Mutations at the interface between an antibody Fv and an HxlR-type protein

The target was a bacterial protein containing an HxlR-type helix-turn-helix domain. Its site was largely helical, with a short loop and part of a strand, and mixed hydrophobic side chains with charges of both signs.

Target sequence: METQILPECPVETTLSLISNRWKVLIIRDLLTGKKRFGELKNSIGNISQKVLTSNLKDMKEAGLITRTVYAEVPPRVEYELTEMGLSLNTVLEAMVVWGKEYKKKQI

Starting antibody Fv: VH: QVQLQESGPGLVKPSQTLSLTCSFSGFSFDLLFERIGWIRQPSGKGLEWLAYISYDDRSGYNPSLKSRLTISKDTSKNQVSLKITSVTAADTAVYFCAREELNEKAYWGQGTLVTVSS VL: DIQMTQSTSSLSASVGDRVTITCRASQRVGLMLAWYQQKPGKAVKLLIYYAKSLASGVPSRFSGSGSGTDYTLTISSLQQEDFATYFCQQSSSLPLTFGQGTKLEIK

The predicted pose of the binder on its target:
């Protein structure tokens, strides 16, 4: 948590943590366990290395994931969700419920 | 309500390919966090995870069996299939499929027994 | 692979008893742990996910605790329908692995 000042509005704070599809897809993949950078990039697909790196950095600084370096040759780097990162599941569940209802009304 | 039903051949001969189908209802298998997985349980033994497939065809396999496993889906039929090649007596088990959303495997099928015997 | 160990294979108890079942992981699994109930001829039932969260429709007498590598399922006042086999499952790393199970029997 090296970010400076969070938005005063709590809704805006939450949105800043899941503000784009890449962050949501990273959470999706890490829900099946810890992953290496290449595994995340391949699983998400159409994402550049630069964009994935930027999103992982943002999420680490927000306390949602950890990045662990294992001393090997070459070094192995893994990402996993923190307890705080997992706690976003209640927000995601609410979004799923609301979105399902919205889709029903569009049909 | 969400329901899953496994079906399989009951009896398979050694060296053949085991084909299992999970038929589901009560959901469309089209959500970002949805996965369907296969788990088996040999008689009197523990549970062993085999594979999962996500709504967008991302998959994962148990590495100890990975070369023998293929998971696929047919959403037009509301089905997920698992194939296990080159079966032996060690593949005799009850096979379950289960639906997961947001890492919650709340819905399991009843299981189907597959016996591998000559 | 992360090995999940339930050191007790069977446990005898009476209706009304407080029962605890333990599960140990060979590596840290954090909150990525679930508890299941299995009865013969019935679908396996999720009880607890994320180590501590009660699944929908599960009675409040069930609770989960622990983090890191050591986890406990507690049934605060055992009911007749609770006699079953209970097992834990980790989702911190693929392959997903299960404990061997603890069979809860009538004393």
């Amino acid at each position: 948590m090296e970010t400076q000042i969070l938005p005063e509005c709590p809704v805006e704070t939450t949105l800043s943590l899941i503000s784009n599809r890449w962050k949501v897809l990273i959470i999706r993949d890490l829900l099946t366990g810890k992953k290496r950078f290449g595994e995340l990039k391949n699983s998400i697909g159409n994402i550049s290395q630069k964009v994935l790196t930027s999103n992982l950095k943002d999420m680490k600084e927000a306390g949602l994931i950890t990045r662990t370096v294992y001393a090997e040759v070459p070094p192995r780097v893994e990402y996993e969700l923190t307890e705080m990162g997992l706690s976003l599941n209640t927000v995601l569940e609410a979004m799923v419920v609301w979105g399902k209802e919205y889709k029903k009304k569009q049909i | 309500q969400v329901q899953l039903q496994e079906s399989g051949p009951g009896l398979v001969k050694p060296s053949q390919t085991l084909s299992l189908t999970c038929s589901f209802s009560g959901f469309s298998f089209d959500l970002l966090f949805e996965r369907i997985g296969w788990i088996r349980q040999p008689s009197g033994k523990g549970l062993e995870w085999l594979a999962y497939i996500s709504y967008d065809d991302r998959s994962g396999y148990n590495p100890s069996l990975k070369s023998r496993l293929t998971i696929s889906k047919d959403t037009s039929k509301n089905q997920v299939s698992l194939k296990i090649t080159s079966v032996t007596a060690a593949d005799t088990a009850v096979y379950f499929c289960a639906r997961e959303e947001l890492n919650e495997k709340a819905y399991w099928g009843q299981g189907t027994l597959v016996t591998v015997s000559s | 692979d992360i090995q999940m160990t339930q050191s007790t294979s069977s446990l005898s108890a009476s209706v009304g008893d407080r029962v605890t079942i333990t599960c140990r992981a060979s590596q840290r699994v954090g909150l990525m742990l679930a508890w299941y109930q299995q009865k013969p001829g019935k679908a396996v039932k999720l009880l607890i996910y994320y180590a501590k969260s009660l699944a929908s429709g599960v009675p409040s007498r069930f609770s989960g605790s622990g983090s890191g590598t050591d986890y406990t399922l507690t049934i605060s006042s055992l009911q007749q329908e609770d006699f079953a086999t209970y097992f834990c499952q980790q989702s911190s790393s693929l392959p997903l692995t299960f404990g061997q199970g603890t069979k809860l029997e009538i004393k």

All structures and binding changes described here were computed, and none was measured. Each round mutated the working design, meaning the best one so far. Numbering is sequential along each chain, and binder residues are marked heavy-chain or light-chain.

In round 1, heavy-chain Leu102Asp + light-chain Ser91Thr was predicted to bind more loosely than the start, which remained the working design. Heavy-chain Leu102 had rested against target Leu92 and Glu93, while light-chain Ser91 had grazed target Thr32 and Gly33. The variant could not be placed reliably, so repulsion between the new aspartate and target Glu93 was only a possible explanation.

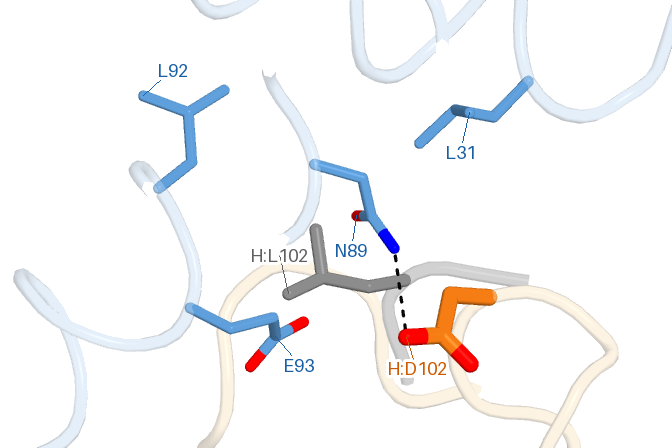
Heavy-chain Leu102Asp, with the old side chain gray, the new one orange, and target Leu31, Asn89, Leu92 and Glu93 blue. Only one of the repeated predictions is pictured each time, with dashes for its possible hydrogen bonds; only those that persist from model to model count as bonds in the text.

With heavy-chain Ser54Phe in round 2, predicted affinity rose sharply. The CDR-H2 serine had made no lasting contact, whereas phenylalanine lay against target Arg28, plausibly because an aromatic ring suits arginine's flat, charged end. Heavy-chain Tyr52 gained a hydrogen bond to target Thr32, and heavy-chain Arg58 no longer crowded the like-charged target Arg28, although heavy-chain Leu32 lost contact with target Leu25. The mutation was kept.

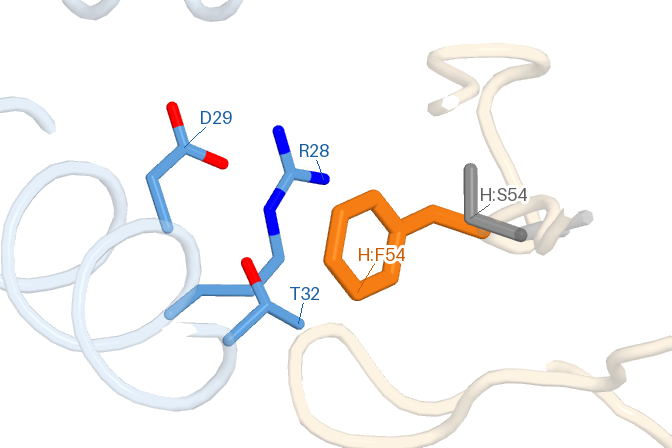
Heavy-chain Ser54Phe with target Arg28, Asp29 and Thr32.

Calculations for round 3 indicated that heavy-chain Leu31Asn + Arg58Val strongly favored complex formation, and both were carried forward. The asparagine kept leucine's contact with target Val96 but not with Lys100. The valine gave up arginine's hydrogen bond to the backbone of target Ser43 and packed against both that residue and target Arg28. Removing a positive charge near Arg28 may have helped, but neither mutation was tested alone.

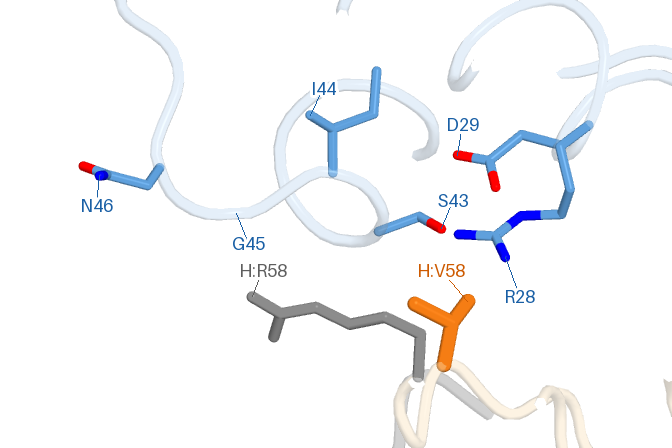
Heavy-chain Arg58Val with target Arg28, Asp29 and Ser43 through Asn46.

In round 4, heavy-chain Phe33Met did not appreciably alter modelled binding. The CDR-H1 phenylalanine had touched target Val24, Arg28 and Leu92, and methionine retained the latter two. Elsewhere, CDR-H3 gained hydrogen bonds while heavy-chain Asp30 lost its salt bridge to target Lys100. A flexible hydrophobic side chain apparently could stand in for the ring, but the working design kept phenylalanine.

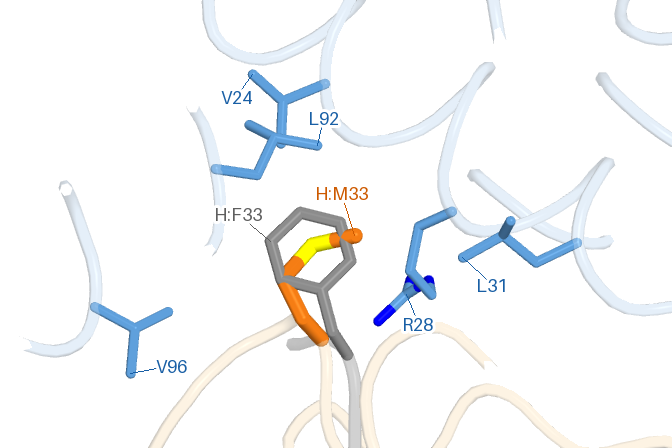
Heavy-chain Phe33Met with target Val24, Arg28, Leu31, Leu92 and Val96.

Following heavy-chain Asp30Met + Asn103Gln in round 5, the target was expected to be bound less well. Methionine replaced the salt bridge to target Lys100 with a glancing contact at target Lys103. Glutamine exchanged asparagine's hydrogen bond to target Glu93 for one to the backbone of target Leu31, against which it also packed. The lost charge pair was a plausible cost, and neither mutation was kept.

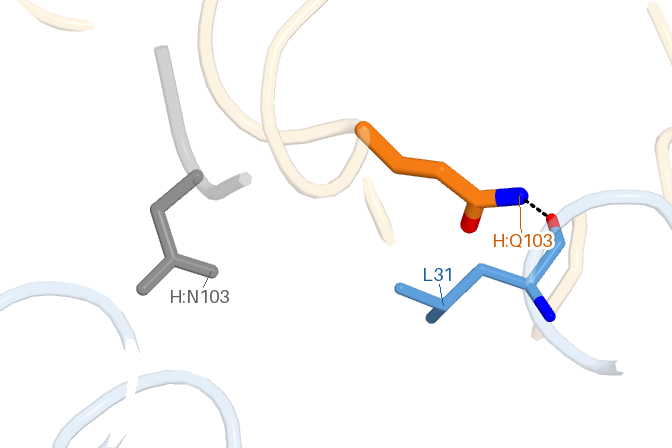
Heavy-chain Asn103Gln with target Leu31, the old binder overlaid on the new pose.

When heavy-chain Asp30Thr + Leu102Asp was introduced in round 6, computed binding weakened, and the pair was set aside. Threonine only brushed target Lys100. In CDR-H3, aspartate kept leucine's contact with target Asn89, lost the packing against target Leu92 and Glu93, and brought a negative charge close to that glutamate. The missing salt bridge, lost packing and repulsion could each have contributed.

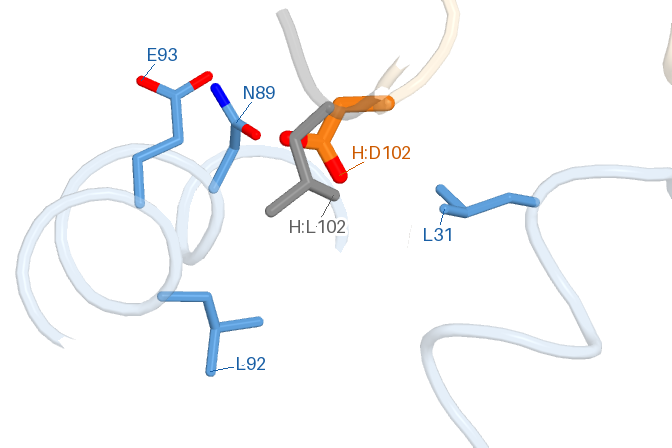
Heavy-chain Leu102Asp with target Leu31, Asn89, Leu92 and Glu93.

In round 7, heavy-chain Leu32Ser + Phe54Ser was predicted to bind far more loosely. The leucine had packed against target Leu25 and formed a backbone hydrogen bond to target Arg28, while the phenylalanine had covered target Arg28 and Thr32. The first serine made only faint contact and the second none that persisted, suggesting that small polar groups left this surface poorly covered. Both were discarded.

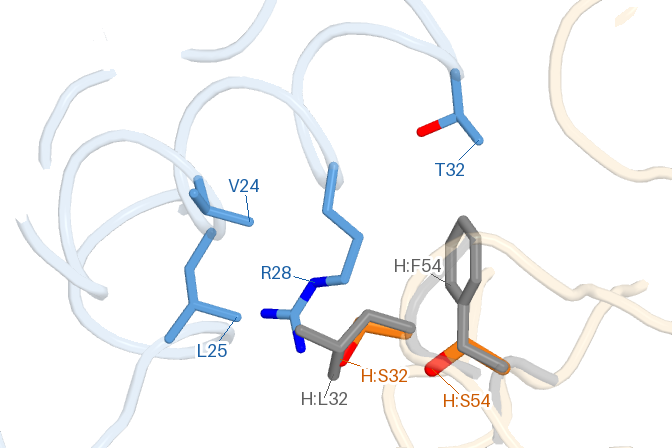
Heavy-chain Leu32Ser + Phe54Ser with target Val24, Leu25, Arg28 and Thr32.

With light-chain Ser92Glu + Leu94Ile in round 8, predicted affinity held about level, and the working design was unchanged. Glutamate preserved serine's backbone-to-backbone hydrogen bond with target Lys34 but approached the like-charged target Glu80. Isoleucine, like leucine, scarcely reached target Thr32 and Lys35. New hydrogen bonds from CDR-H3 may have offset any repulsion.

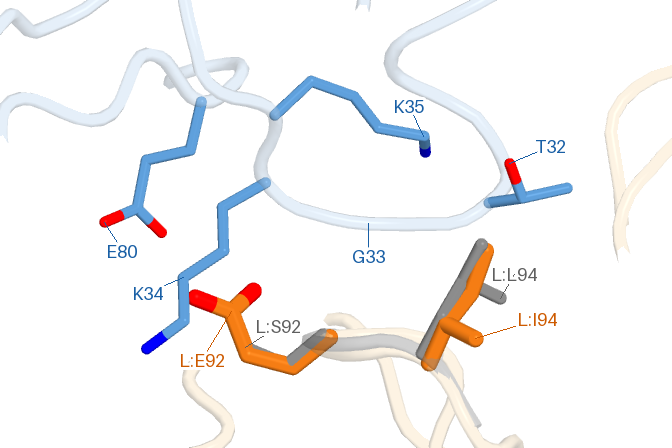
Light-chain Ser92Glu + Leu94Ile with target Thr32 through Lys35 and Glu80.

Calculations for round 9 indicated that heavy-chain Arg35Tyr + light-chain Leu31Asn disfavored complex formation, so neither was retained. Tyrosine lay against target Thr32, as arginine had. The CDR-L1 leucine had packed against target Glu83 and Leu86, which asparagine hardly touched. That loss of nonpolar contact was the more visible explanation, although a cost from tyrosine could not be excluded.

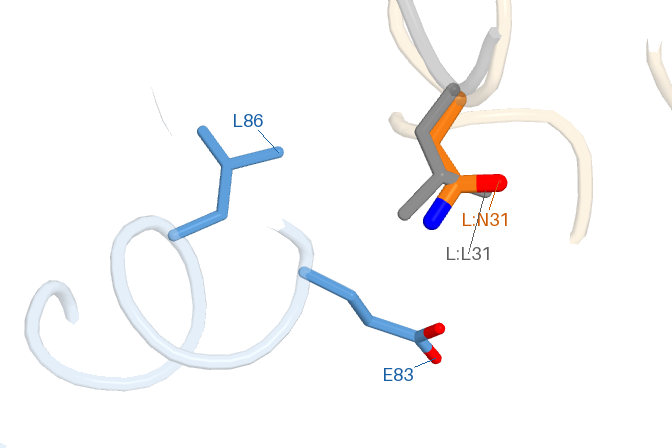
Light-chain Leu31Asn with target Glu83 and Leu86.

In round 10, heavy-chain Asp56Trp + light-chain Met32Ile greatly reduced modelled binding and was dropped. The aspartate had formed a salt bridge with target Arg28, and the methionine had contacted target Leu31 and Leu86. No dependable pose emerged, leaving the new contacts unknown. Tryptophan could not supply the charge, and branched isoleucine may have fitted poorly where methionine had been.

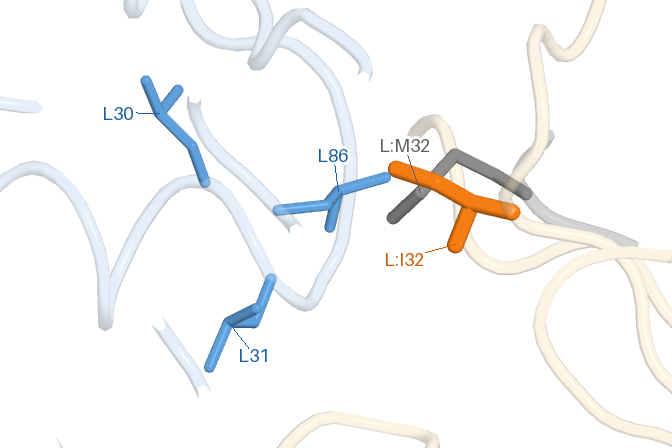
Light-chain Met32Ile with target Leu30, Leu31 and Leu86, the variant overlaid on the earlier pose.

Following heavy-chain Asp56Tyr + light-chain Ser92Asp in round 11, the target was expected to be bound far less well, and the working design stood. The original residues had provided the salt bridge to target Arg28 and the backbone bond to target Lys34, respectively. The variant's placement was again uncertain. Two large losses implicated heavy-chain Asp56, though here the new aspartate might also have been repelled by target Glu80.

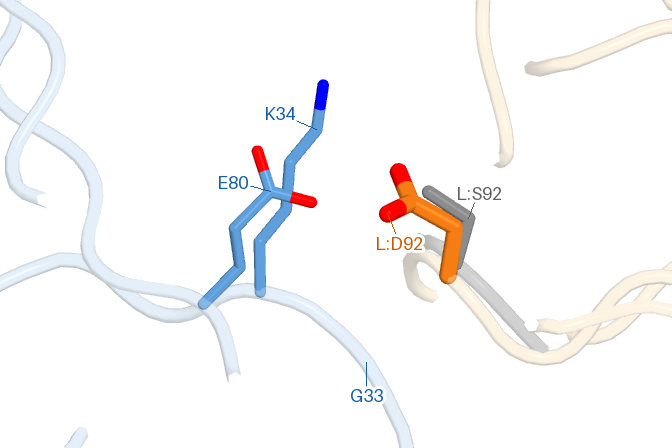
Light-chain Ser92Asp with target Gly33, Lys34 and Glu80, the variant overlaid on the earlier pose.

When heavy-chain Asp30Phe + light-chain Arg28Tyr was introduced in round 12, computed binding weakened. The aspartate had paired with target Lys100 and the arginine with target Glu80, and neither aromatic replacement found a steady partner. Bulk seemed a poor substitute for complementary charge at one or both positions, and the charged residues stayed.

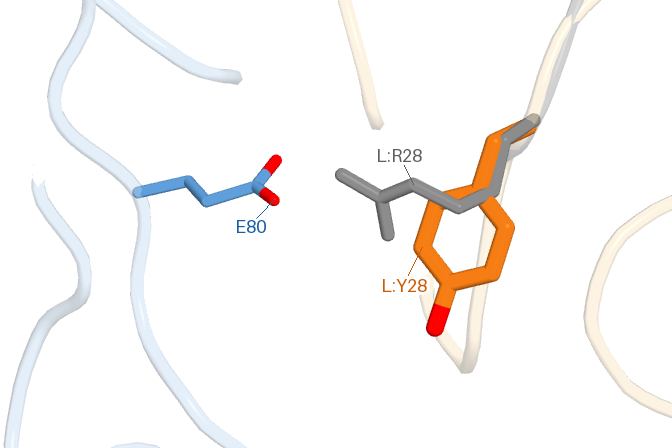
Light-chain Arg28Tyr with target Glu80.

In round 13, light-chain Ser92Gln + Leu96Tyr was predicted to bind more tightly and became the working design. Glutamine kept the backbone bond to target Lys34, packed against that residue and hydrogen-bonded to target Glu80, offering a neutral donor where glutamate had offered a like charge. Tyrosine hydrogen-bonded to the backbone of target Thr32, a residue leucine had only skimmed. Light-chain Lys52 also gained a salt bridge to target Glu83, while light-chain Ser91 lost a backbone bond to target Gly33. Either CDR-L3 mutation, or both, could have supplied the gain.

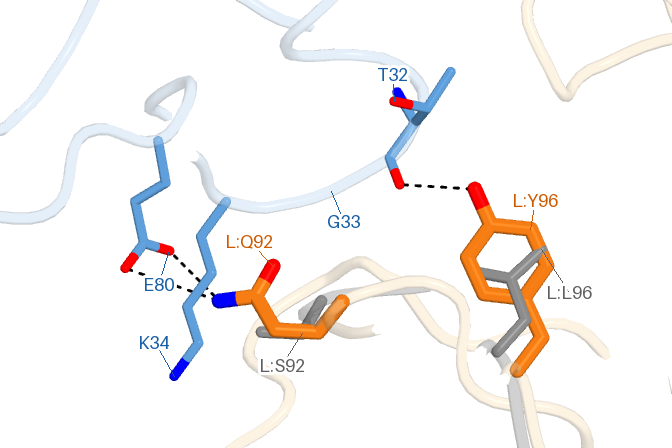
Light-chain Ser92Gln + Leu96Tyr with target Thr32, Gly33, Lys34 and Glu80.

With heavy-chain Lys105Phe in round 14, predicted affinity held roughly steady. A salt bridge to target Glu93 gave way to packing against the same residue. Either the bridge contributed little or the ring compensated for it, and lysine was retained.

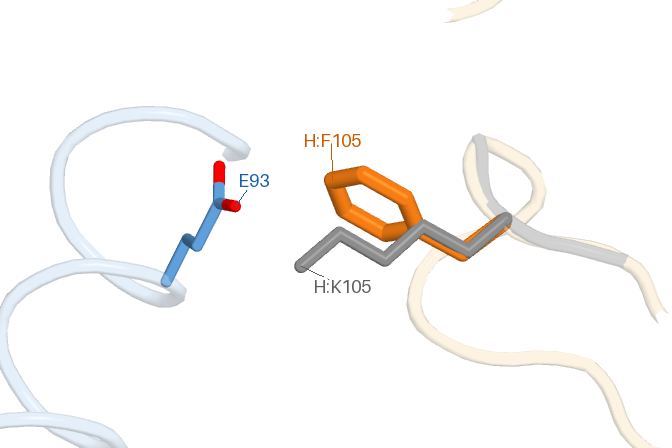
Heavy-chain Lys105Phe with target Glu93.

Calculations for round 15 indicated that heavy-chain Phe33Ser + Arg35Ser strongly disfavored complex formation, and neither was adopted. Phenylalanine had spanned target Val24, Arg28, Leu31 and Leu92, whereas its replacement merely grazed target Val96. The arginine's marginal contacts with target Leu31 and Thr32 disappeared, as did the backbone bond from heavy-chain Leu32 to target Arg28. Uncovering the hydrophobic patch was the likelier cause, although the mutations were not separated.

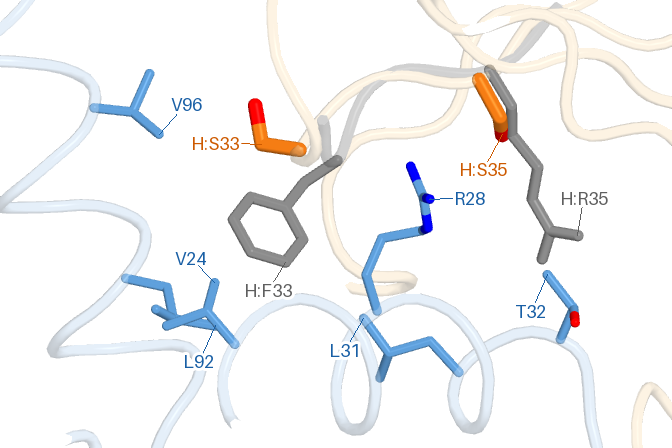
Heavy-chain Phe33Ser + Arg35Ser with target Val24, Arg28, Leu31, Thr32, Leu92 and Val96.

The best design overall came from round 13 and was predicted to bind far better than the start. It carried heavy-chain Leu31Asn + Ser54Phe + Arg58Val and light-chain Ser92Gln + Leu96Tyr, and its interface was modelled with confidence.

Final sequence: VH: QVQLQESGPGLVKPSQTLSLTCSFSGFSFDNLFERIGWIRQPSGKGLEWLAYIFYDDVSGYNPSLKSRLTISKDTSKNQVSLKITSVTAADTAVYFCAREELNEKAYWGQGTLVTVSS VL: DIQMTQSTSSLSASVGDRVTITCRASQRVGLMLAWYQQKPGKAVKLLIYYAKSLASGVPSRFSGSGSGTDYTLTISSLQQEDFATYFCQQSQSLPYTFGQGTKLEIK

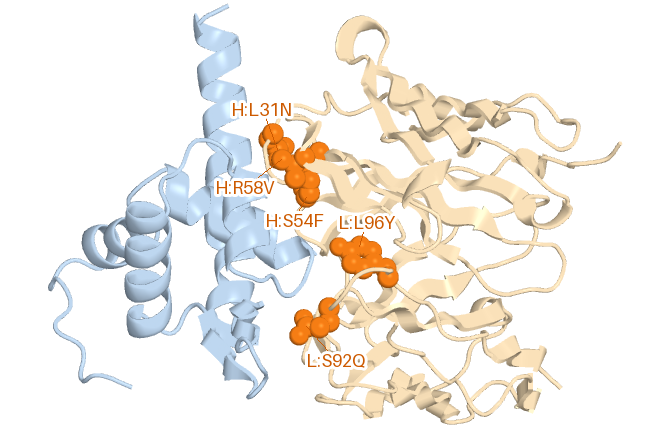
The whole final complex, with the target pale blue, the binder pale orange and side chains that differ from the start as orange spheres.

The predictions chiefly favored surrounding target Arg28 with an aromatic ring at heavy-chain 54, an aspartate at heavy-chain 56 and an uncharged valine at heavy-chain 58. Of these, only the ring's benefit was isolated. The neighboring nonpolar surface was best matched by leucine at heavy-chain 32 and 102 and by phenylalanine or methionine at heavy-chain 33, while heavy-chain 31 accepted asparagine. Leucine and methionine were preferred at light-chain 31 and 32, facing target Leu86 and Leu31.

Among polar contacts, the favored designs kept heavy-chain Asp30 opposite target Lys100 and light-chain Arg28 opposite target Glu80, and the best added neutral hydrogen-bond donors at light-chain 92 and 96. Largely on the evidence of paired mutations, the predictions argued against small polar residues at the main packing positions, an acid at heavy-chain 102 beside target Glu93, and uncharged replacements for the salt-bridge partners of target Arg28, Glu80 and Lys100.